The target is a helix-turn-helix domain-containing protein from Staphylococcus, and the binder is an antibody Fv.

Target: MTKRKNRDLIKFGSIVREHRMNLSLKKDTRSYFLDDRVRQGLIEYEDLSVKTLTNIENGYNLPSLSTLKILSTALEIDFFQLLADVYDYIPRQ

Starting design: VH: EVQLVESGGGLVQPGGSLRLSCAASGFTFSKKKMHWVRQAPGKGLEWVSAINGDGDEIYYADSVKGRFTISRDNSKNTLYLQMNSLRAEDTAVYYCARLSIEIINGEVISHVWGQGTLVTVSS VL: DIQMTQSPSSLSASVGDRVTITCQASQDIEEELNWYQQKPGKAPKLLIYDANELDTGVPSRFSGSGSGTDFTFTISSLQPEDIATYYCQQAYDYPYTFGQGTKVEIK

A model of the two together, with the target as the first chain:
Amino acid sequence: MTKRKNRDLIKFGSIVREHRMNLSLKKDTRSYFLDDRVRQGLIEYEDLSVKTLTNIENGYNLPSLSTLKILSTALEIDFFQLLADVYDYIPRQ
Amino acid sequence: EVQLVESGGGLVQPGGSLRLSCAASGFTFSKKKMHWVRQAPGKGLEWVSAINGDGDEIYYADSVKGRFTISRDNSKNTLYLQMNSLRAEDTAVYYCARLSIEIINGEVISHVWGQGTLVTVSS
Amino acid sequence: DIQMTQSPSSLSASVGDRVTITCQASQDIEEELNWYQQKPGKAPKLLIYDANELDTGVPSRFSGSGSGTDFTFTISSLQPEDIATYYCQQAYDYPYTFGQGTKVEIK
Repeated sequence: MTKRKNRDLIKFGSIVREHRMNLSLKKDTRSYFLDDRVRQGLIEYEDLSVKTLTNIENGYNLPSLSTLKILSTALEIDFFQLLADVYDYIPRQ
Repeated sequence: EVQLVESGGGLVQPGGSLRLSCAASGFTFSKKKMHWVRQAPGKGLEWVSAINGDGDEIYYADSVKGRFTISRDNSKNTLYLQMNSLRAEDTAVYYCARLSIEIINGEVISHVWGQGTLVTVSS
Repeated sequence: DIQMTQSPSSLSASVGDRVTITCQASQDIEEELNWYQQKPGKAPKLLIYDANELDTGVPSRFSGSGSGTDFTFTISSLQPEDIATYYCQQAYDYPYTFGQGTKVEIK
């Protein structure tokens, strides 16, 4: 079964991508971001994969609360602020 | 409306100097990495330089390193390119660009490019 | 520096034809590839990012595929408004680099 983008998740993921890009790291790639966050001691290698981050940013997956907490630390943004930023784009089931 | 407007292009002799400006509006300029991209007449696109939101990470193409200086003034929402020791091969239309997205009023706004400003380096 | 080799340099096709443009990177760039459309006298417009993701508002006849070093851009059914020059661009590492462009014309 083919993964499908969700309209709300596209906006959710775009907010995550915007926060990542606004960190202004030396490279703009997701792999560099994750490697850099591990080097800074903010996350562990097993916390978040490039594939998982890609699917979140491109609107294919809603992250779990645990993953969103990891993202808030990696993005250096308060968890409740990140949640507030994405709140309107959490899909209703 | 999200806009980038370049200015400062013109005719200049080899060895001369020129300063380009790019006025930004409609987005959070101070948080966005900004780029200069040029295109010689009838030729392809060439990336020139980038600067991060804070102005402390700066990158240049080898062809302009040491001659061009990118800078920004976040209080004026303006990007600059100081071009020194100009050569004929620097003749091009110069674009400023935001090569990233922003969410504005619940809408995803894509990459933004200016209209370009022409720099002609000729005797 | 990462070199981007784009092929062909130009092509001519009829309305409704399938058009394919390829781009090869000199090293592994993962999926960090953009495709732009540029019409004469205009700035480039982003069509595709992350090798295969359509930008907002881009018609579904445009698509991209590939990863690593080999990438393909396709217009499934060429339309008159698609006359333009198309560029690939890697966003993997500075300096960012573009392919040399592909001019697409209608027969």

HC and LC mark the binder's heavy and light chains, each numbered sequentially. The HC CDR3 lies against the target helix carrying S14, R17 and E18. Both chains meet the target's S24–T29 loop, while the LC CDR2 reaches target K5, R30, N58 and Y60. All structures and outcomes here are computed rather than measured. Each round mutates the best design so far, called the parent.

## Round 1

LC Y49K replaces a framework tyrosine resting against target R17. The predicted effect on binding is neutral, and the parent stays. Lysine still lies against R17, suggesting that this contact does not require a ring.

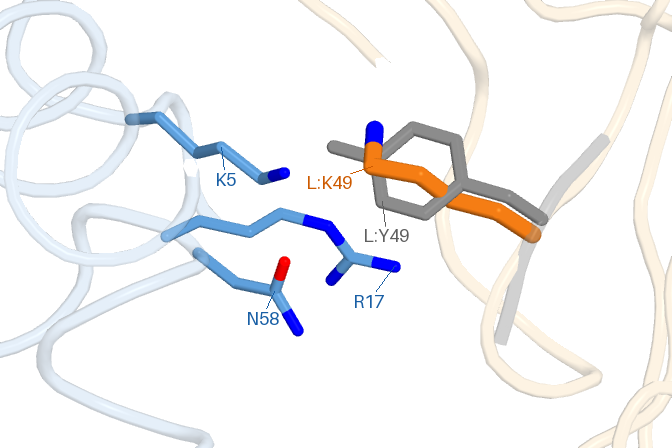
LC Y49K with target K5, R17 and N58, showing the old side chain in gray, the new in orange and the target in blue. Throughout, dashed lines are the polar contacts of just the one model drawn; the discussion ignores those that don't recur across predictions.

## Round 2

HC I103R + LC E30M + LC Y49P changes residues that contact target S14, I15 and E18, target S31, and target R17, respectively. Against the parent, the variant ranks far lower for predicted binding and is dropped. No reliable pose emerges. Arginine may crowd the helix, or proline may distort the framework, but neither is isolated.

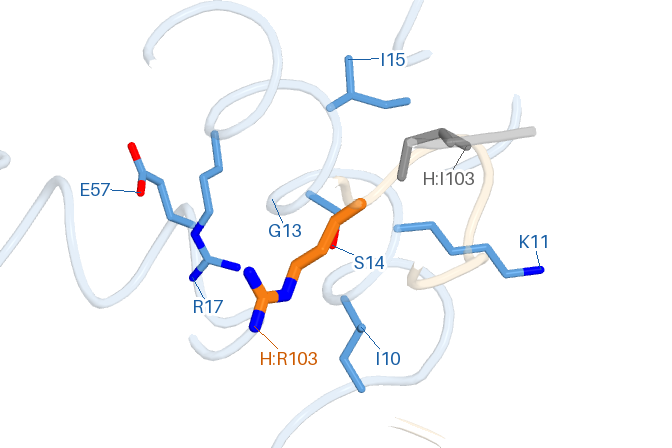
HC I103R overlaid on the parent's pose, near target K11, S14, I15 and R17.

## Round 3

LC Y92T replaces a tyrosine that only grazes target K27 and T29. In the model, this variant plausibly binds far worse, and it is dropped. Threonine grazes the same residues and LC E32 gains a salt bridge to target R30, but the HC CDR3 loses contacts with target R17 and E18. The ring may support the overall pose; its own contacts do not explain the loss.

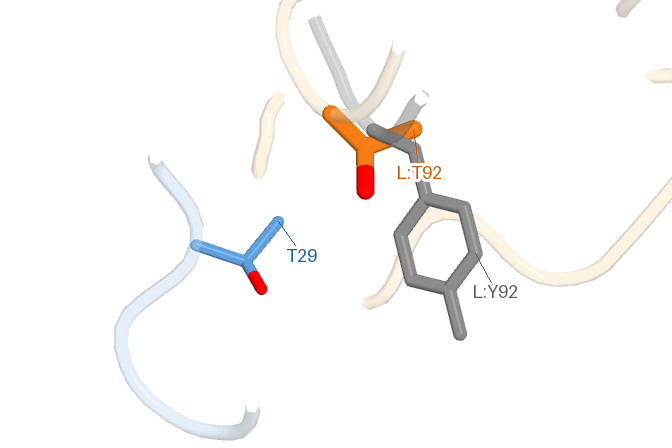
LC Y92T beside target T29.

## Round 4

HC K33R + LC E53I + LC D93Q alters salt bridges to target D28, K5 and K27, respectively. According to the prediction, the variant binds far worse, so the parent stays. Its pose is uncertain. Losing acids that face lysines is a likely cost, though the mutations cannot be separated.

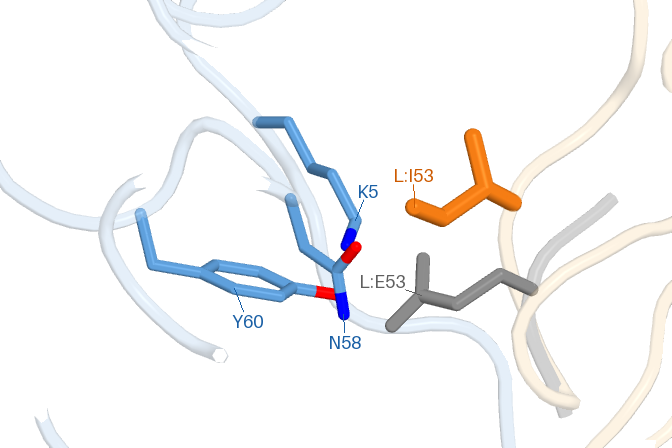
LC E53I with target K5, N58 and Y60.

## Round 5

LC D93K reverses the charge of the aspartate paired with target K27. The variant is expected to bind far worse and is discarded. The new lysine hardly reaches K27, and HC hydrogen bonds to target N22 and L25 disappear. Trading attraction for repulsion probably unsettles the interface.

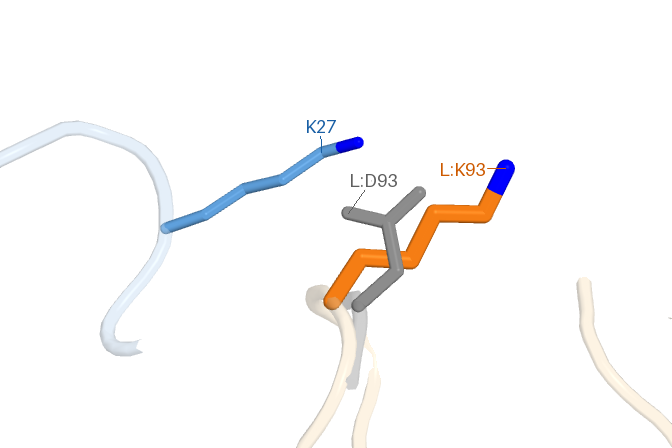
LC D93K beside target K27.

## Round 6

HC K32Y + HC I101F + HC E102D changes a lysine bonded to target E18 and N22, an isoleucine against target S14 and R17, and a glutamate close to target E18. Predicted binding stays put, as does the parent. The tyrosine rests on E18, while the other new residues make only faint contact. Easing repulsion with E18 may offset the lost salt bridge.

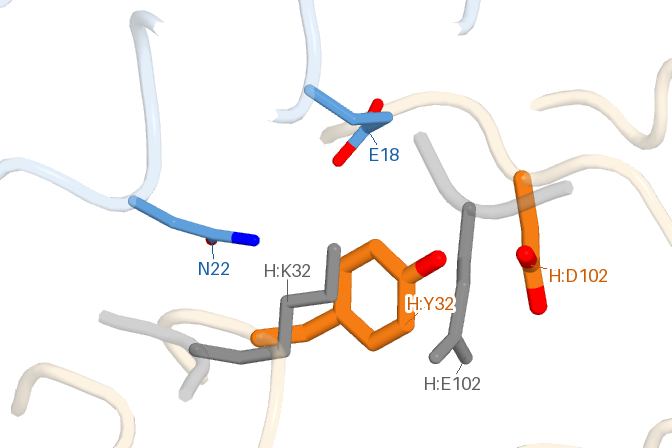
HC K32Y and HC E102D with target E18 and N22.

## Round 7

HC I103V trims a residue that lies against target S14 and I15 and hydrogen-bonds to E18 through its backbone. The computed effect on binding is favorable, and the variant becomes the parent. Valine keeps all these contacts, so they do not explain the gain. The smaller branch may simply fit the helix more comfortably.

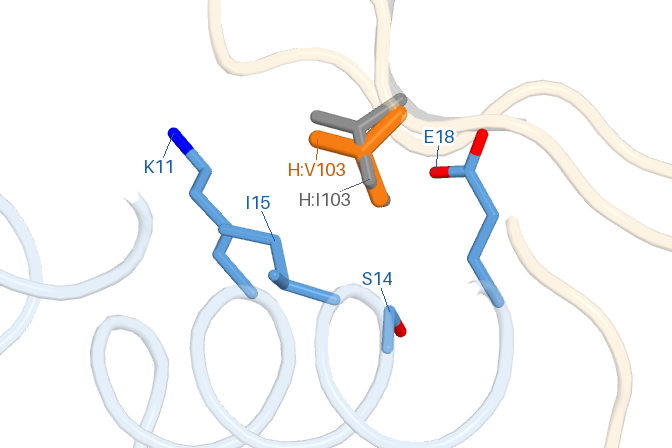
HC I103V with target K11, S14, I15 and E18.

## Round 8

HC N52G + LC Y49F + LC E53G changes the residues facing target S24, target R17, and target K5, N58 and Y60, respectively. The variant ranks far below the parent for predicted binding and is dropped. Each replacement makes only glancing contact, and LC D50 loses its hydrogen bond to target N58. The glycines probably strip away useful polar contacts.

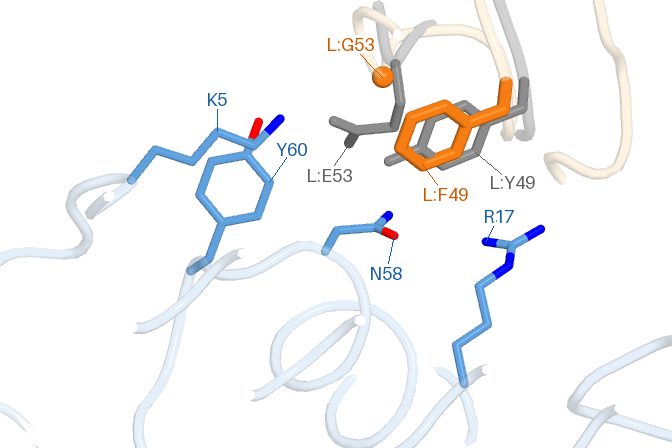
LC E53G and LC Y49F with target K5, R17, N58 and Y60.

## Round 9

HC G106R + LC Y49P + LC Y96Q replaces a glycine whose backbone bonds to target K11 and Y89, the tyrosine on target R17, and a tyrosine hydrogen-bonded to target D28. The model suggests far weaker binding, so the parent stays. Arginine gains a salt bridge to target D88, but proline makes no lasting contact and glutamine only brushes D28. The LC losses may outweigh the new pairing, or the arginine may itself be costly.

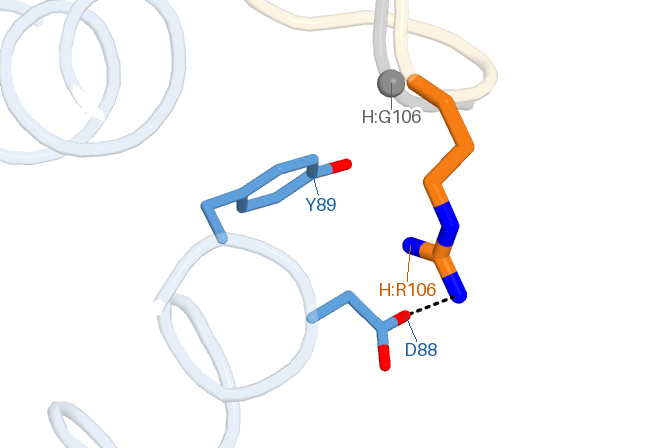
HC G106R with target D88 and Y89.

## Round 10

HC K32S + HC K33E + HC G106N replaces the lysines paired with target E18 and D28, along with the glycine bonded to target K11 and Y89. The prediction is far worse binding, and the variant is dropped. No dependable pose is found. An acid facing D28 is one suspect among the combined changes.

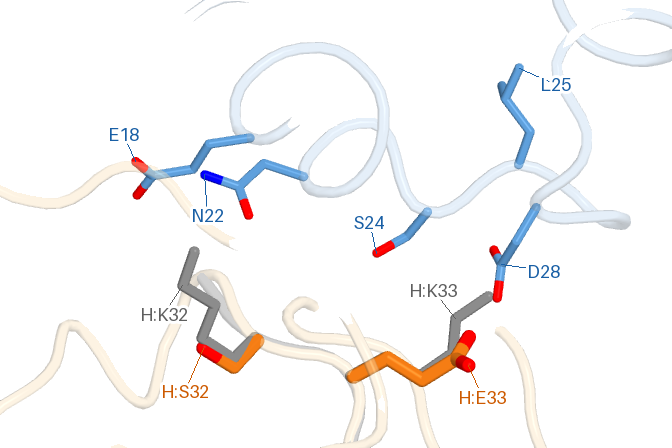
HC K33E and HC K32S overlaid on the parent's pose, with target E18, N22, S24, L25 and D28.

## Round 11

HC I101F, now alone, replaces an isoleucine resting on target S14. The variant is predicted to bind about as well and is not kept. The ring settles against target R17 while LC Y49 loses that contact, which looks like an even exchange.

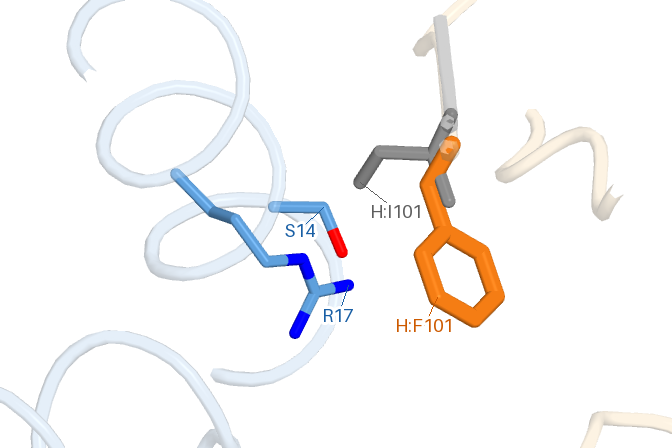
HC I101F with target S14 and R17.

## Round 12

LC D50S removes an aspartate that pairs with target R17 and R30 and hydrogen-bonds to N58. Predicted binding falls sharply, and the parent stays. Serine only skims R30. A negative charge between these arginines appears important.

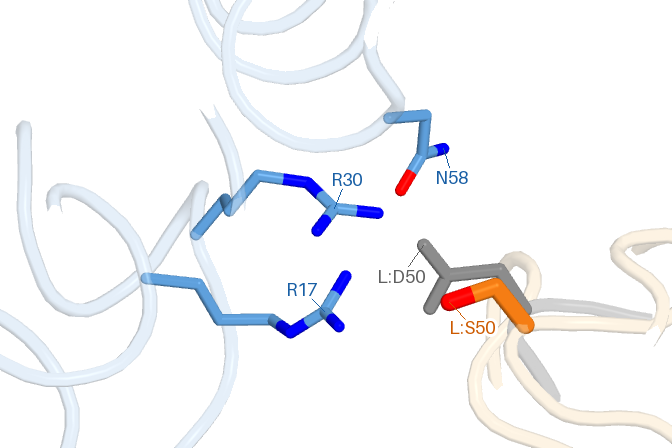
LC D50S with target R17, R30 and N58.

## Round 13

HC G106E adds an acid to the glycine bonded to target K11 and Y89. The modelled effect on binding is detrimental, and the variant is dropped. Glutamate keeps the K11 backbone bond and rests on Y89, but approaches target D88. Repulsion may contribute, or the loop may simply prefer glycine; the earlier combinations cannot settle this.

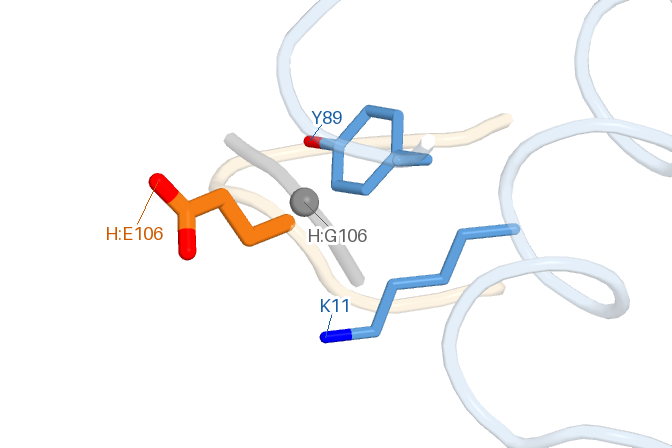
HC G106E with target K11 and Y89.

## Round 14

LC E30S shortens a glutamate hydrogen-bonded to target S31. The variant ranks level with the parent for predicted binding and is not kept. Serine makes no lasting contact, so that bond seems dispensable.

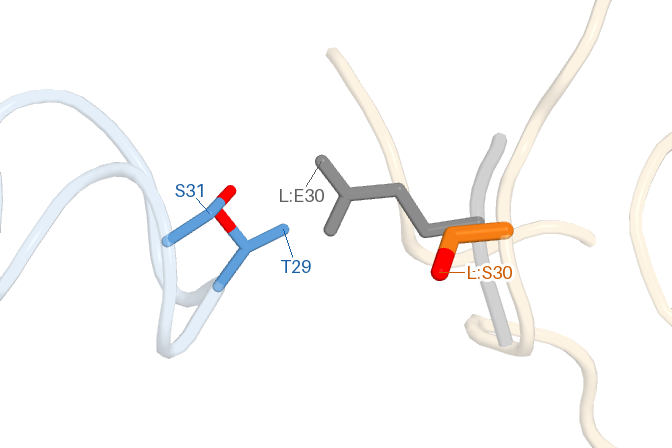
LC E30S with target T29 and S31.

## Round 15

LC E53G, now alone, removes a salt bridge to target K5, packing against N58 and Y60, and a hydrogen bond to Y60. Modelled binding is far worse, and the parent stays. Glycine replaces none of these contacts. The glutamate appears to be an anchor, and its loss could account for much of the drop in rounds 4 and 8.

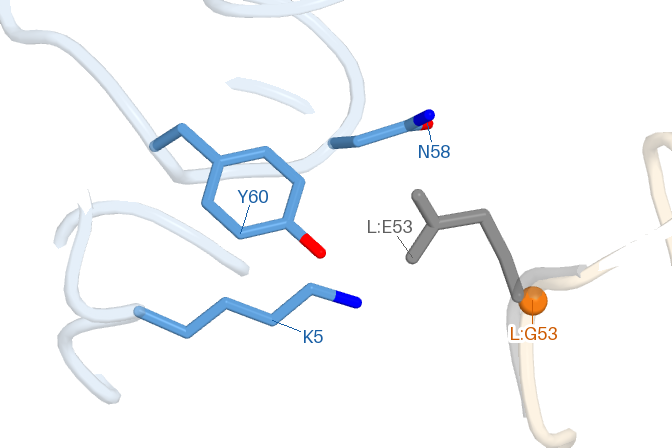
LC E53G with target K5, N58 and Y60.

## Round 16

HC E57L replaces a glutamate that only brushes target K26. According to the prediction, the variant binds better, and it becomes the parent. Leucine nestles against target S24 and L25. HC D54 gains a hydrogen bond to S24, while HC K33 loses its bond to the L25 backbone. Nonpolar packing probably suits this spot better than a loosely engaged charge.

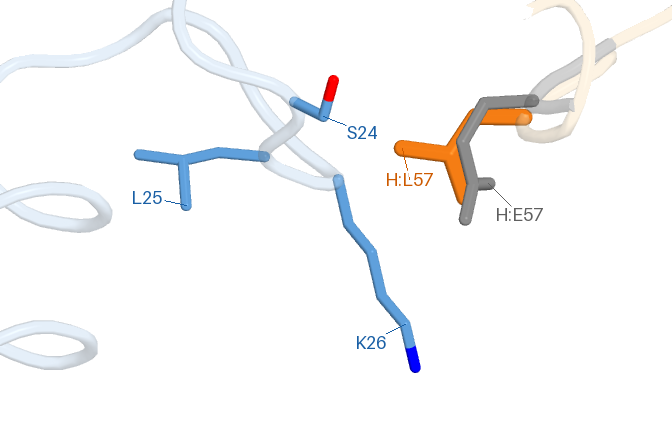
HC E57L with target S24, L25 and K26.

## Round 17

HC D56S + HC I101F + LC E31I replaces two acids lacking steady contacts and the isoleucine against target S14 and R17. The variant is predicted to bind better and becomes the parent. Serine grazes target S24, phenylalanine rests on target R17, and the new isoleucine brushes target R30 and T54. LC Y49 and LC D50 release R17, and HC D54 loses its S24 bond. HC I101F was neutral on an earlier parent, so shedding unpaired charges may help, but no mutation can be singled out.

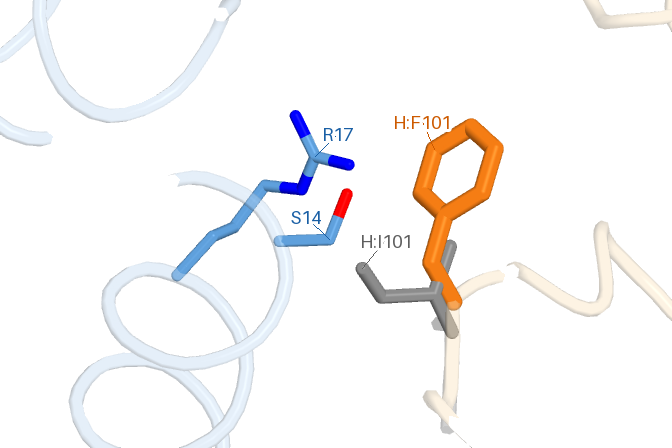
HC I101F with target S14 and R17.

## Round 18

LC E32D shortens an acid lying against target T29. Predicted binding is essentially unchanged, and the parent stays. Aspartate keeps the contact, suggesting that either length fits.

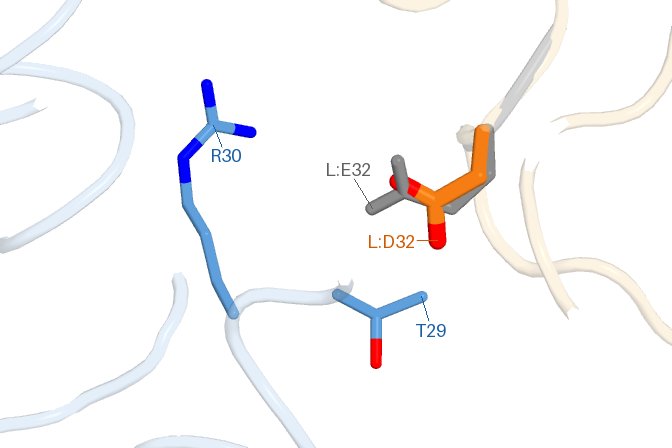
LC E32D with target T29 and R30.

## The final design

The best design is the round 17 variant, carrying HC D56S + HC E57L + HC I101F + HC I103V + LC E31I. Its predicted binding is far better than the start's, with a confidently modelled interface.

Final design: VH: EVQLVESGGGLVQPGGSLRLSCAASGFTFSKKKMHWVRQAPGKGLEWVSAINGDGSLIYYADSVKGRFTISRDNSKNTLYLQMNSLRAEDTAVYYCARLSFEVINGEVISHVWGQGTLVTVSS VL: DIQMTQSPSSLSASVGDRVTITCQASQDIEIELNWYQQKPGKAPKLLIYDANELDTGVPSRFSGSGSGTDFTFTISSLQPEDIATYYCQQAYDYPYTFGQGTKVEIK

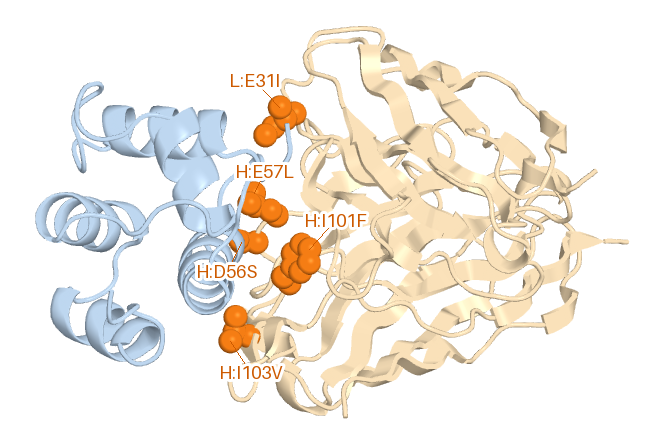
The whole final complex, with the target pale blue, the binder pale orange and side chains that differ from the start as orange spheres.

The predictions favor acids facing the target's basic residues: LC D50 at R30, LC E53 at K5 and LC D93 at K27. They also favor keeping LC Y92, despite its modest contacts. Target D28 is held by HC K33, LC Y94 and LC Y96, and target E18 by HC K32, though these were changed only in combinations or not at all.

Nonpolar side chains are favored elsewhere: valine at HC 103 against target S14 and I15, leucine at HC 57 against target S24–K26, and isoleucine or phenylalanine at HC 101 near target R17. LC 30, 32 and 49 tolerate serine, aspartate and lysine, respectively. The predictions argue against removing the anchoring acids, placing a positive charge opposite target K27, or replacing HC G106, particularly with an acid near target D88.